# A minibinder against the ribonuclease P protein, change by change

The starting design is a 65-residue minibinder whose three helices meet the ribonuclease P protein component from Gammaproteobacteria. Nothing here rests on measurement: structures and binding effects alike are predicted.

Target sequence: MNFPRLARLTLKRDFSFVFEDPCKVSAGSFTILARRNELSHPRLGMAISKKNAKTAVSRNRIKRMVRESFRAHYEQLGDFDIVVLTRRGVMEQSKQQLSMSLEKQWNALVKRCAASLS

Starting design: GEEEAYEAVKGRAKRFQRRDRLSDDDINLIEQVFVKMLMLEGVSEDEGMEVFEEYLPRIRAALRQ

Predicted starting complex, target first:
């Protein structure tokens, strides 16, 4: 699985695309915004705020955890451009709690955002 | 720039129009989107957060519409 280059949102227009009309999944430690793309594979962007995670070390650890979880669920995620944001309190949860939250939120994304096709 | 970041959060804010006030979670989400849009243009996160605070009253007003 070639995550870093093929499946990343990096450009402002890529983020704008998702932010314009997202499907939101926010039950858990993260807010996940998703919008169906035309690429036949998912892409991941992140906005990990210093307001919710004060140190660069903590933000980088969260980013790594999100990338690993995205990679593990890549085959399930379909044709979505996805932006993961943190919620307040994210740093008060263990690595295991955050990982379980992401797994549930990926499953909810697939169920809810695929079903609400417009 | 700043107006483009505002437009990105304005569209999202329409989902909250049925509410009289934004919750702290809503503001946190909107701030992250606003600041991320500015950071993608090379603005520092601290500067983006300062600009967000200047735009917050305008964002609140737009939601009441």
């Amino acid at each position: 699985m070639n995550f870093p280059r093929l499946a990343r949102l990096t450009l402002k227009r890529d983020f704008s695309f998702v932010f314009e009309d997202p499907c939101k999944v926010s039950a858990g430690s993260f807010t996940i915004l998703a919008r169906r793309n035309e690429l036949s594979h998912p892409r991941l962007g992140m906005a990990i705020s210093k307001k919710n995670a004060k140190t660069a070390v903590s933000r980088n650890r969260i980013k790594r955890m999100v990338r690993e979880s995205f990679r593990a669920h890549y085959e399930q995620l379909g044709d979505f451009d996805i932006v993961v944001l943190t919620r307040r309190g994210v740093m008060e949860q263990s690595k295991q709690q955050l990982s379980m939250s992401l797994e549930k939120q990926w499953n909810a994304l697939v169920k809810r955002c695929a079903a609400s096709l417009s | 720039g700043e107006e483009e970041a505002y437009e990105a959060v304005k569209g999202r804010a329409k989902r909250f129009q049925r509410r009289d006030r934004l919750s702290d979670d809503d503001i946190n989400l909107i701030e992250q989107v606003f600041v991320k849009m500015l950071m993608l243009e090379g603005v520092s996160e601290d500067e983006g957060m300062e600009v967000f605070e200047e735009y917050l009253p305008r964002i609140r007003a737009a939601l009441r519409q």

Binder helix 2 lies across target Phe15, Phe19 and Leu85. Helix 1 reaches target Lys12 and Pro22, while helix 3 faces target Lys50 and Lys51. Every change is to the binder, and each mutant is built from and compared with the template, the best design so far.

## p.Arg15Lys, p.Asn28Phe, p.Glu45Phe

Problem: What do these changes, one per helix, do together?

Solution: The mutant is predicted to bind much more weakly. Lys15 gains a salt bridge to target Asp21, but the phenylalanines only pack, giving up hydrogen bonds to target Asn52 and the Lys50 backbone. Those losses may contribute, though no change is isolated.

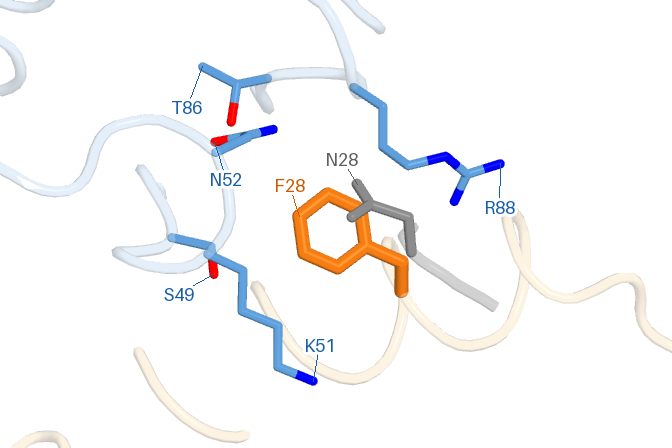
The p.Asn28Phe site, old side chain gray and new orange, with target Ser49, Lys51 and Asn52 in blue. Only one of the repeated predictions is pictured each time, with dashes for its possible hydrogen bonds; a bond that most other predictions lack is treated as absent in the text.

## p.Glu45His

Problem: How does histidine compare with glutamate on helix 3?

Solution: Predicted binding is weaker. His45 still packs against target Lys50 and hydrogen-bonds to its backbone, so the missing negative charge beside that lysine may be responsible.

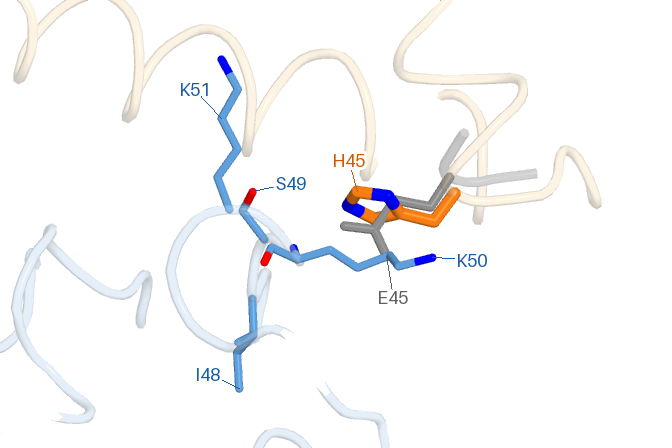
The p.Glu45His site with target Lys50 and Lys51.

## p.Ala8Ile

Problem: What does a larger side chain do here on helix 1?

Solution: This mutant is predicted to bind more tightly and becomes the template. Alanine only grazes target Phe19, whereas isoleucine rests against Phe19 and Glu20, probably burying more of that target helix.

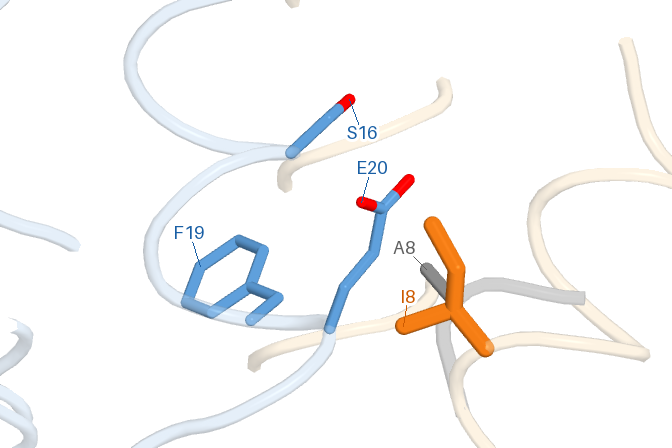
The p.Ala8Ile site with target Ser16, Phe19 and Glu20.

## p.Arg15Val

Problem: What if a helix 1 arginine becomes valine?

Solution: Predicted binding is about the same, and the template stays. A salt bridge to target Asp21 gives way to packing on target Pro22 and Lys24 and a backbone hydrogen bond to the latter, apparently an even trade.

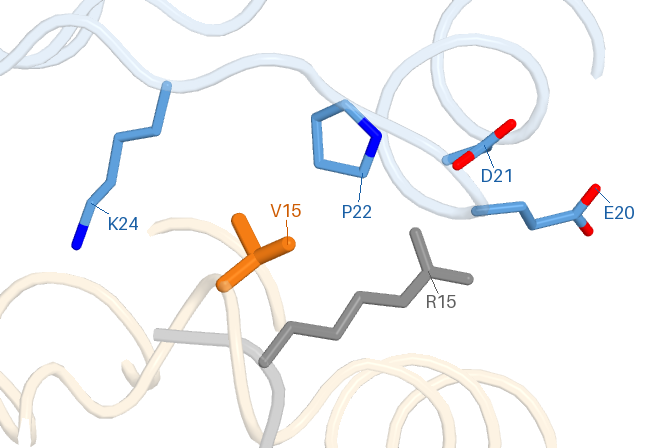
The p.Arg15Val site with target Asp21, Pro22 and Lys24.

## p.Lys36Thr

Problem: What follows when a helix 2 lysine shortens to threonine?

Solution: Much weaker binding is predicted. Lys36 lies against target Phe15, Phe19 and Ala47 and hydrogen-bonds to the target Met46 backbone. The mutant cannot be placed reliably, so threonine's contacts, and the cause, remain uncertain.

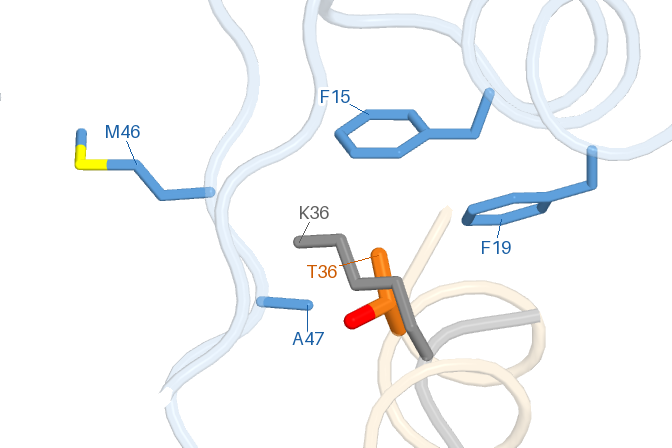
The p.Lys36Thr site with target Phe15, Phe19, Met46 and Ala47.

## p.Arg12Tyr, p.Asp46Gln, p.Glu53Val

Problem: What does removing charges from helices 1 and 3 do?

Solution: Predicted affinity holds roughly level, leaving the template in place. Tyr12 trades arginine's hydrogen bond to the target Phe19 backbone for contact with target Leu33. New packing may offset the salt bridges that helix 3 loses to target Lys50 and Lys51.

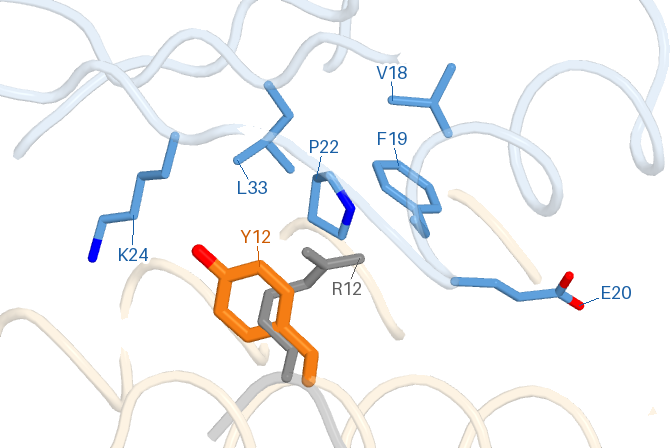
The p.Arg12Tyr site with target Phe19, Pro22 and Leu33.

## p.Leu29Ile

Problem: Does side-chain branching matter here on helix 2?

Solution: The mutant is predicted to bind more weakly. Both isomers touch target strand residues Thr31 and Leu85, but binder Ile8 loses target Phe19, and contacts with target Arg88 disappear. Isoleucine may shift how the binder sits.

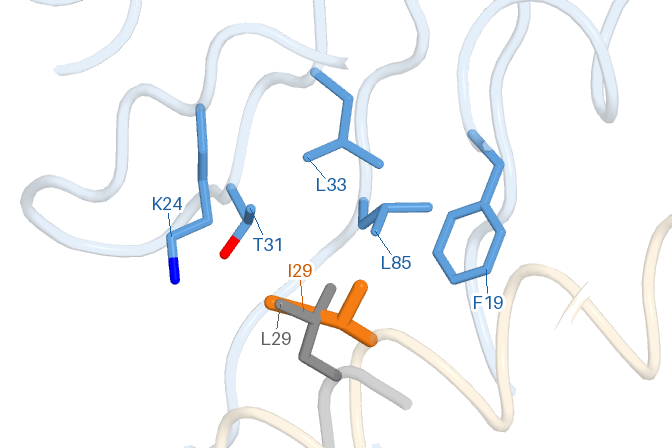
The p.Leu29Ile site with target Thr31 and Leu85.

## p.Arg12Ala, p.Glu31Phe, p.Glu41Gly

Problem: How do uncharged replacements on helices 1 and 2 fare?

Solution: Predicted binding scarcely moves, so the template stands. Salt bridges to target Lys51 and Lys12 vanish, as does the hydrogen bond to the target Phe19 backbone, while binder Phe31 still leans on Lys51. The contacts do not explain this tolerance.

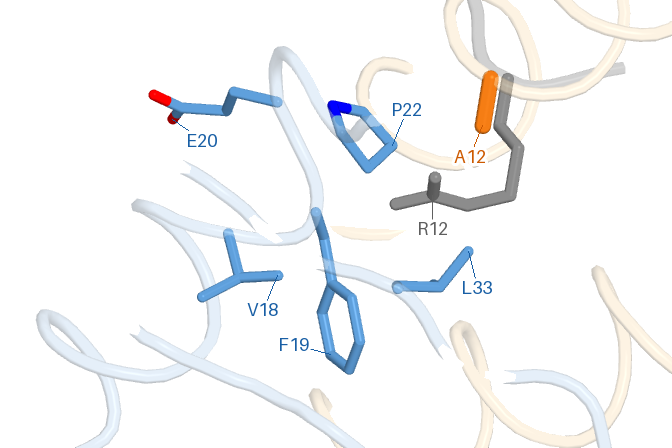
The p.Arg12Ala site with target Phe19 and Pro22.

## p.Asp26Lys

Problem: What does reversing this helix 2 charge do?

Solution: It weakens predicted binding. Neither residue holds a lasting contact with the target, so contacts offer no explanation, although repulsion from nearby target Lys24 is possible.

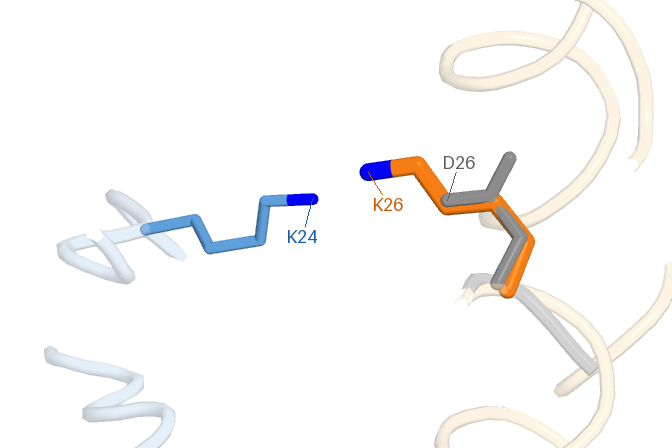
The p.Asp26Lys site with target Lys24.

## p.Arg12Ile, p.Lys36Thr, p.Met49Glu

Problem: How does Thr36 fare alongside changes on helices 1 and 3?

Solution: The combination is predicted to bind more tightly, and all three changes enter the template. Ile12 packs against target Phe19 where arginine bonded to its backbone. Thr36 loses the hydrogen bond to target Met46 but keeps lysine's packing partners. Glu49, like methionine, touches target Lys51, and adds a complementary charge. Since p.Lys36Thr alone is strongly unfavorable, its effect appears to depend on context.

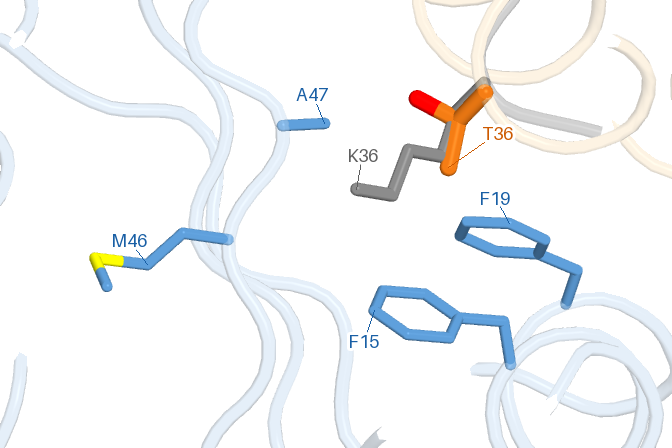
The p.Lys36Thr site with target Phe15, Phe19, Met46 and Ala47.

## p.Glu4Ala, p.Arg15Met, p.Glu45Thr

Problem: What if these positions on helices 1 and 3 turn neutral?

Solution: Weaker binding is predicted. Ala4 and Met15 cannot keep the salt bridges to target Lys12 and Asp21, and Met15 and Thr45 lose hydrogen bonds to the target backbone at Pro22 and Lys50. Any of these losses could contribute.

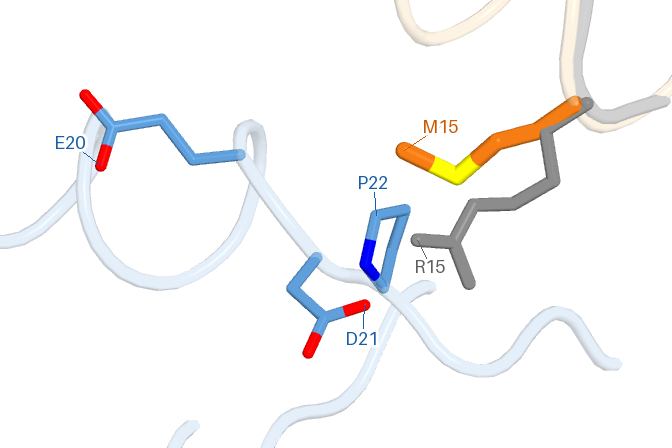
The p.Arg15Met site with target Asp21 and Pro22.

## p.Ile8Val, p.Ile12Ala, p.Glu41Lys

Problem: What comes of smaller helix 1 residues plus a helix 2 charge reversal?

Solution: This mutant is predicted to bind far more weakly. Val8 retains target Phe19 but no longer reaches Ser16 or Glu20, and binder Ala12 merely brushes that ring. Lys41 puts a positive charge against target Lys12 in place of a salt bridge. Thinner packing and repulsion plausibly combine.

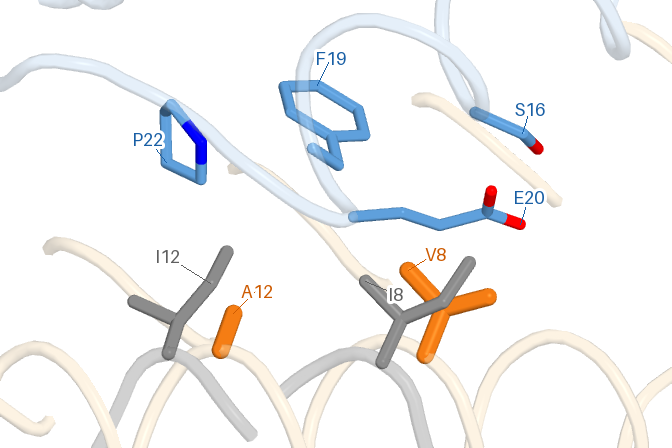
The p.Ile8Val and p.Ile12Ala sites with target Ser16, Phe19 and Glu20.

## p.Val33Ile

Problem: Does an extra carbon matter here on helix 2?

Solution: Predicted binding is essentially unchanged, and valine stays. Either side chain sits against target Phe19, suggesting room for both.

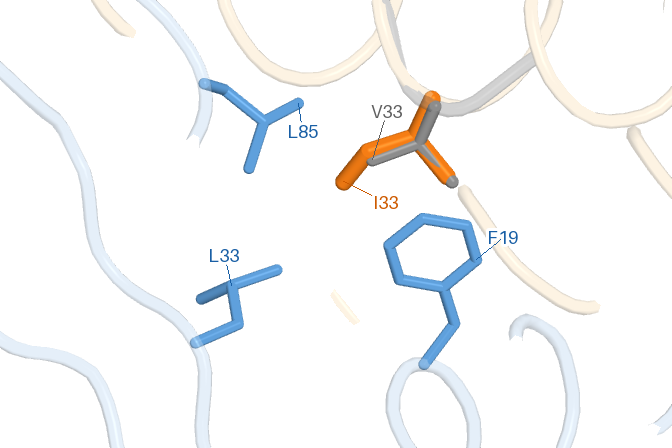
The p.Val33Ile site with target Phe19, Leu33 and Leu85.

## p.Ile8Arg, p.Glu31Asp, p.Thr36Lys

Problem: What happens when helix 1 gains arginine while helix 2 shortens an acid and regains lysine?

Solution: The mutant is predicted to bind about as tightly and is not kept. Arg8 still covers target Phe19 and adds a salt bridge to target Glu20. Asp31 preserves the pairing with target Lys51, and Lys36 again bonds to the target Met46 backbone. Reduced packing by binder Met37 may cancel any gain.

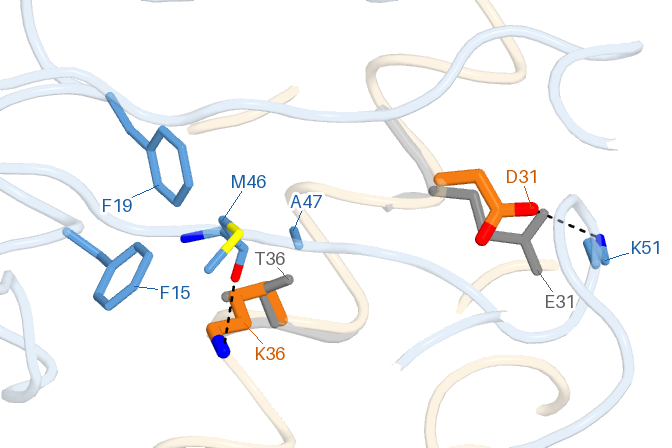
The p.Thr36Lys and p.Glu31Asp sites with target Phe15, Met46 and Lys51.

## p.Arg15Leu, p.Glu31Lys, p.Glu45Asp

Problem: What results from replacing a charged residue on each helix?

Solution: Predicted affinity falls. Leu15 gives up arginine's polar bonds to target Asp21 and Pro22, and Lys31 faces target Lys51 with a like charge. Asp45 keeps the hydrogen bond to the target Lys50 backbone but loses the packing. Poorer charge matching is a plausible cause.

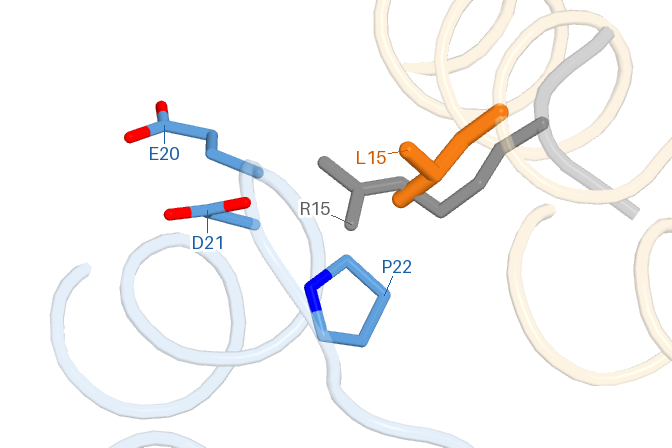
The p.Arg15Leu site with target Asp21 and Pro22.

## p.Ile27Leu

Problem: What does this isomer swap on helix 2 do?

Solution: Little changes in predicted binding, and isoleucine remains. Neither side chain engages the target consistently, which fits that result.

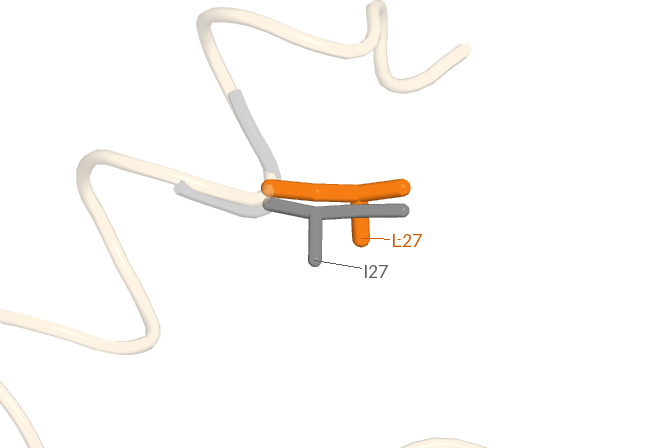
The p.Ile27Leu site, with no target residue near enough to draw.

## p.Glu49Asp

Problem: Does the length of this helix 3 acid matter?

Solution: The two designs are predicted to bind similarly, so glutamate stays. Aspartate preserves both the charge and the contact with target Lys51.

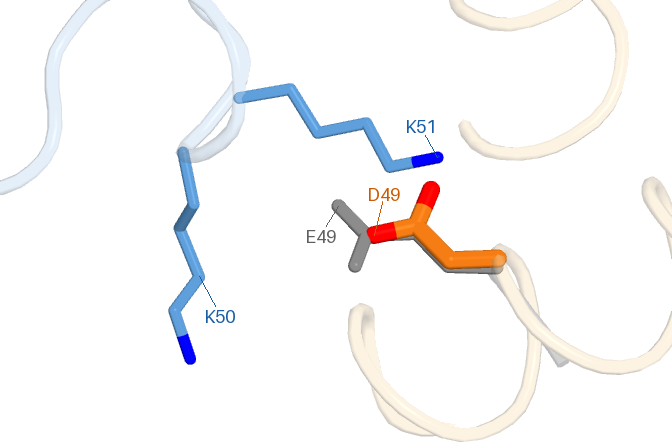
The p.Glu49Asp site with target Lys50 and Lys51.

## p.Asn28Asp

Problem: What if a helix 2 amide becomes an acid?

Solution: Predicted binding stays comparable, and the template is retained. Asp28 loses the hydrogen bond to target Asn52 and only skims the surface. A new salt bridge from binder Asp25 to target Arg88 may compensate.

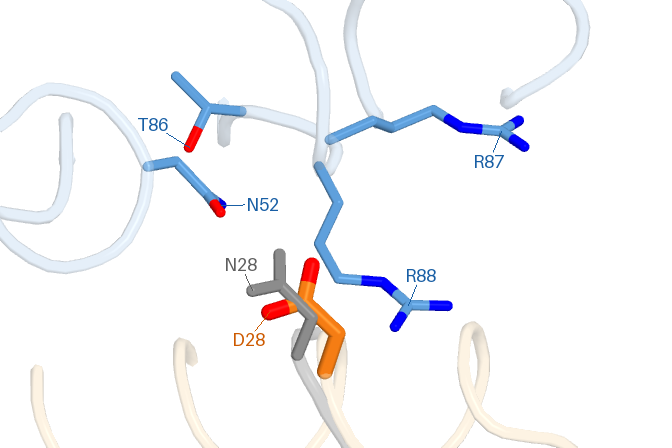
The p.Asn28Asp site with target Asn52, Thr86, Arg87 and Arg88.

## p.Glu31Trp, p.Leu40Trp, p.Glu45Tyr

Problem: How do large aromatics fare on helices 2 and 3?

Solution: The mutant is predicted to bind more weakly. Trp40 extends leucine's packing to target Thr10 and Leu11, and Tyr45 hydrogen-bonds to target Ser49 and the Lys51 backbone. However, binder positions 31 and 46 lose their salt bridges to target Lys51 and Lys50, which may outweigh the additions.

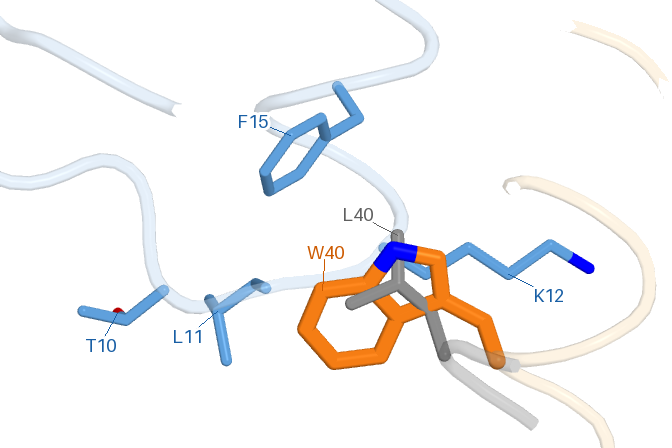
The p.Leu40Trp site with target Thr10, Leu11, Lys12 and Phe15.

## The final design: p.Ala8Ile, p.Arg12Ile, p.Lys36Thr, p.Met49Glu

The best design carries these four changes and is predicted to bind much more tightly than the start, with a confidently modelled interface.

Final sequence: GEEEAYEIVKGIAKRFQRRDRLSDDDINLIEQVFVTMLMLEGVSEDEGEEVFEEYLPRIRAALRQ

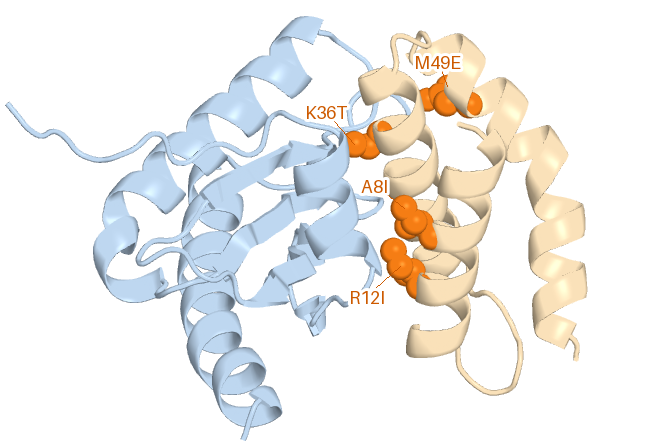
The whole final complex, target pale blue and binder pale orange, with side chains that differ from the start as orange spheres.

## What this target wants from a binder

The predictions favor close, largely nonpolar packing over target Phe15 and Phe19, supplied by binder Ile8, Ile12, Val33, Thr36, Met37 and Leu40. Only Ile8 shows a benefit in isolation, and Thr36 is favored only as part of the combination with Ile12 and Glu49. Against the target strands, binder position 29 prefers leucine to isoleucine, while Gln32, never varied, hydrogen-bonds to target Thr86.

Around this core, the predictions favor complementary charge. Binder Glu4 and Glu41 meet target Lys12, Asp25 meets target Arg87, and Arg15 meets target Asp21. Acids at binder positions 31, 45, 46, 49 and 53 line the target's Lys50–Lys51 loop. Some of these charges appear dispensable, but every mutant replacing Glu45 is predicted to bind more weakly, though only histidine is tested alone.

The predictions argue against lysine at binder position 26. Less certainly, because the changes come in groups, they also disfavor lysine at 31 or 41, shrinking positions 8 and 12 together, and exchanging several polar contacts for aromatic bulk.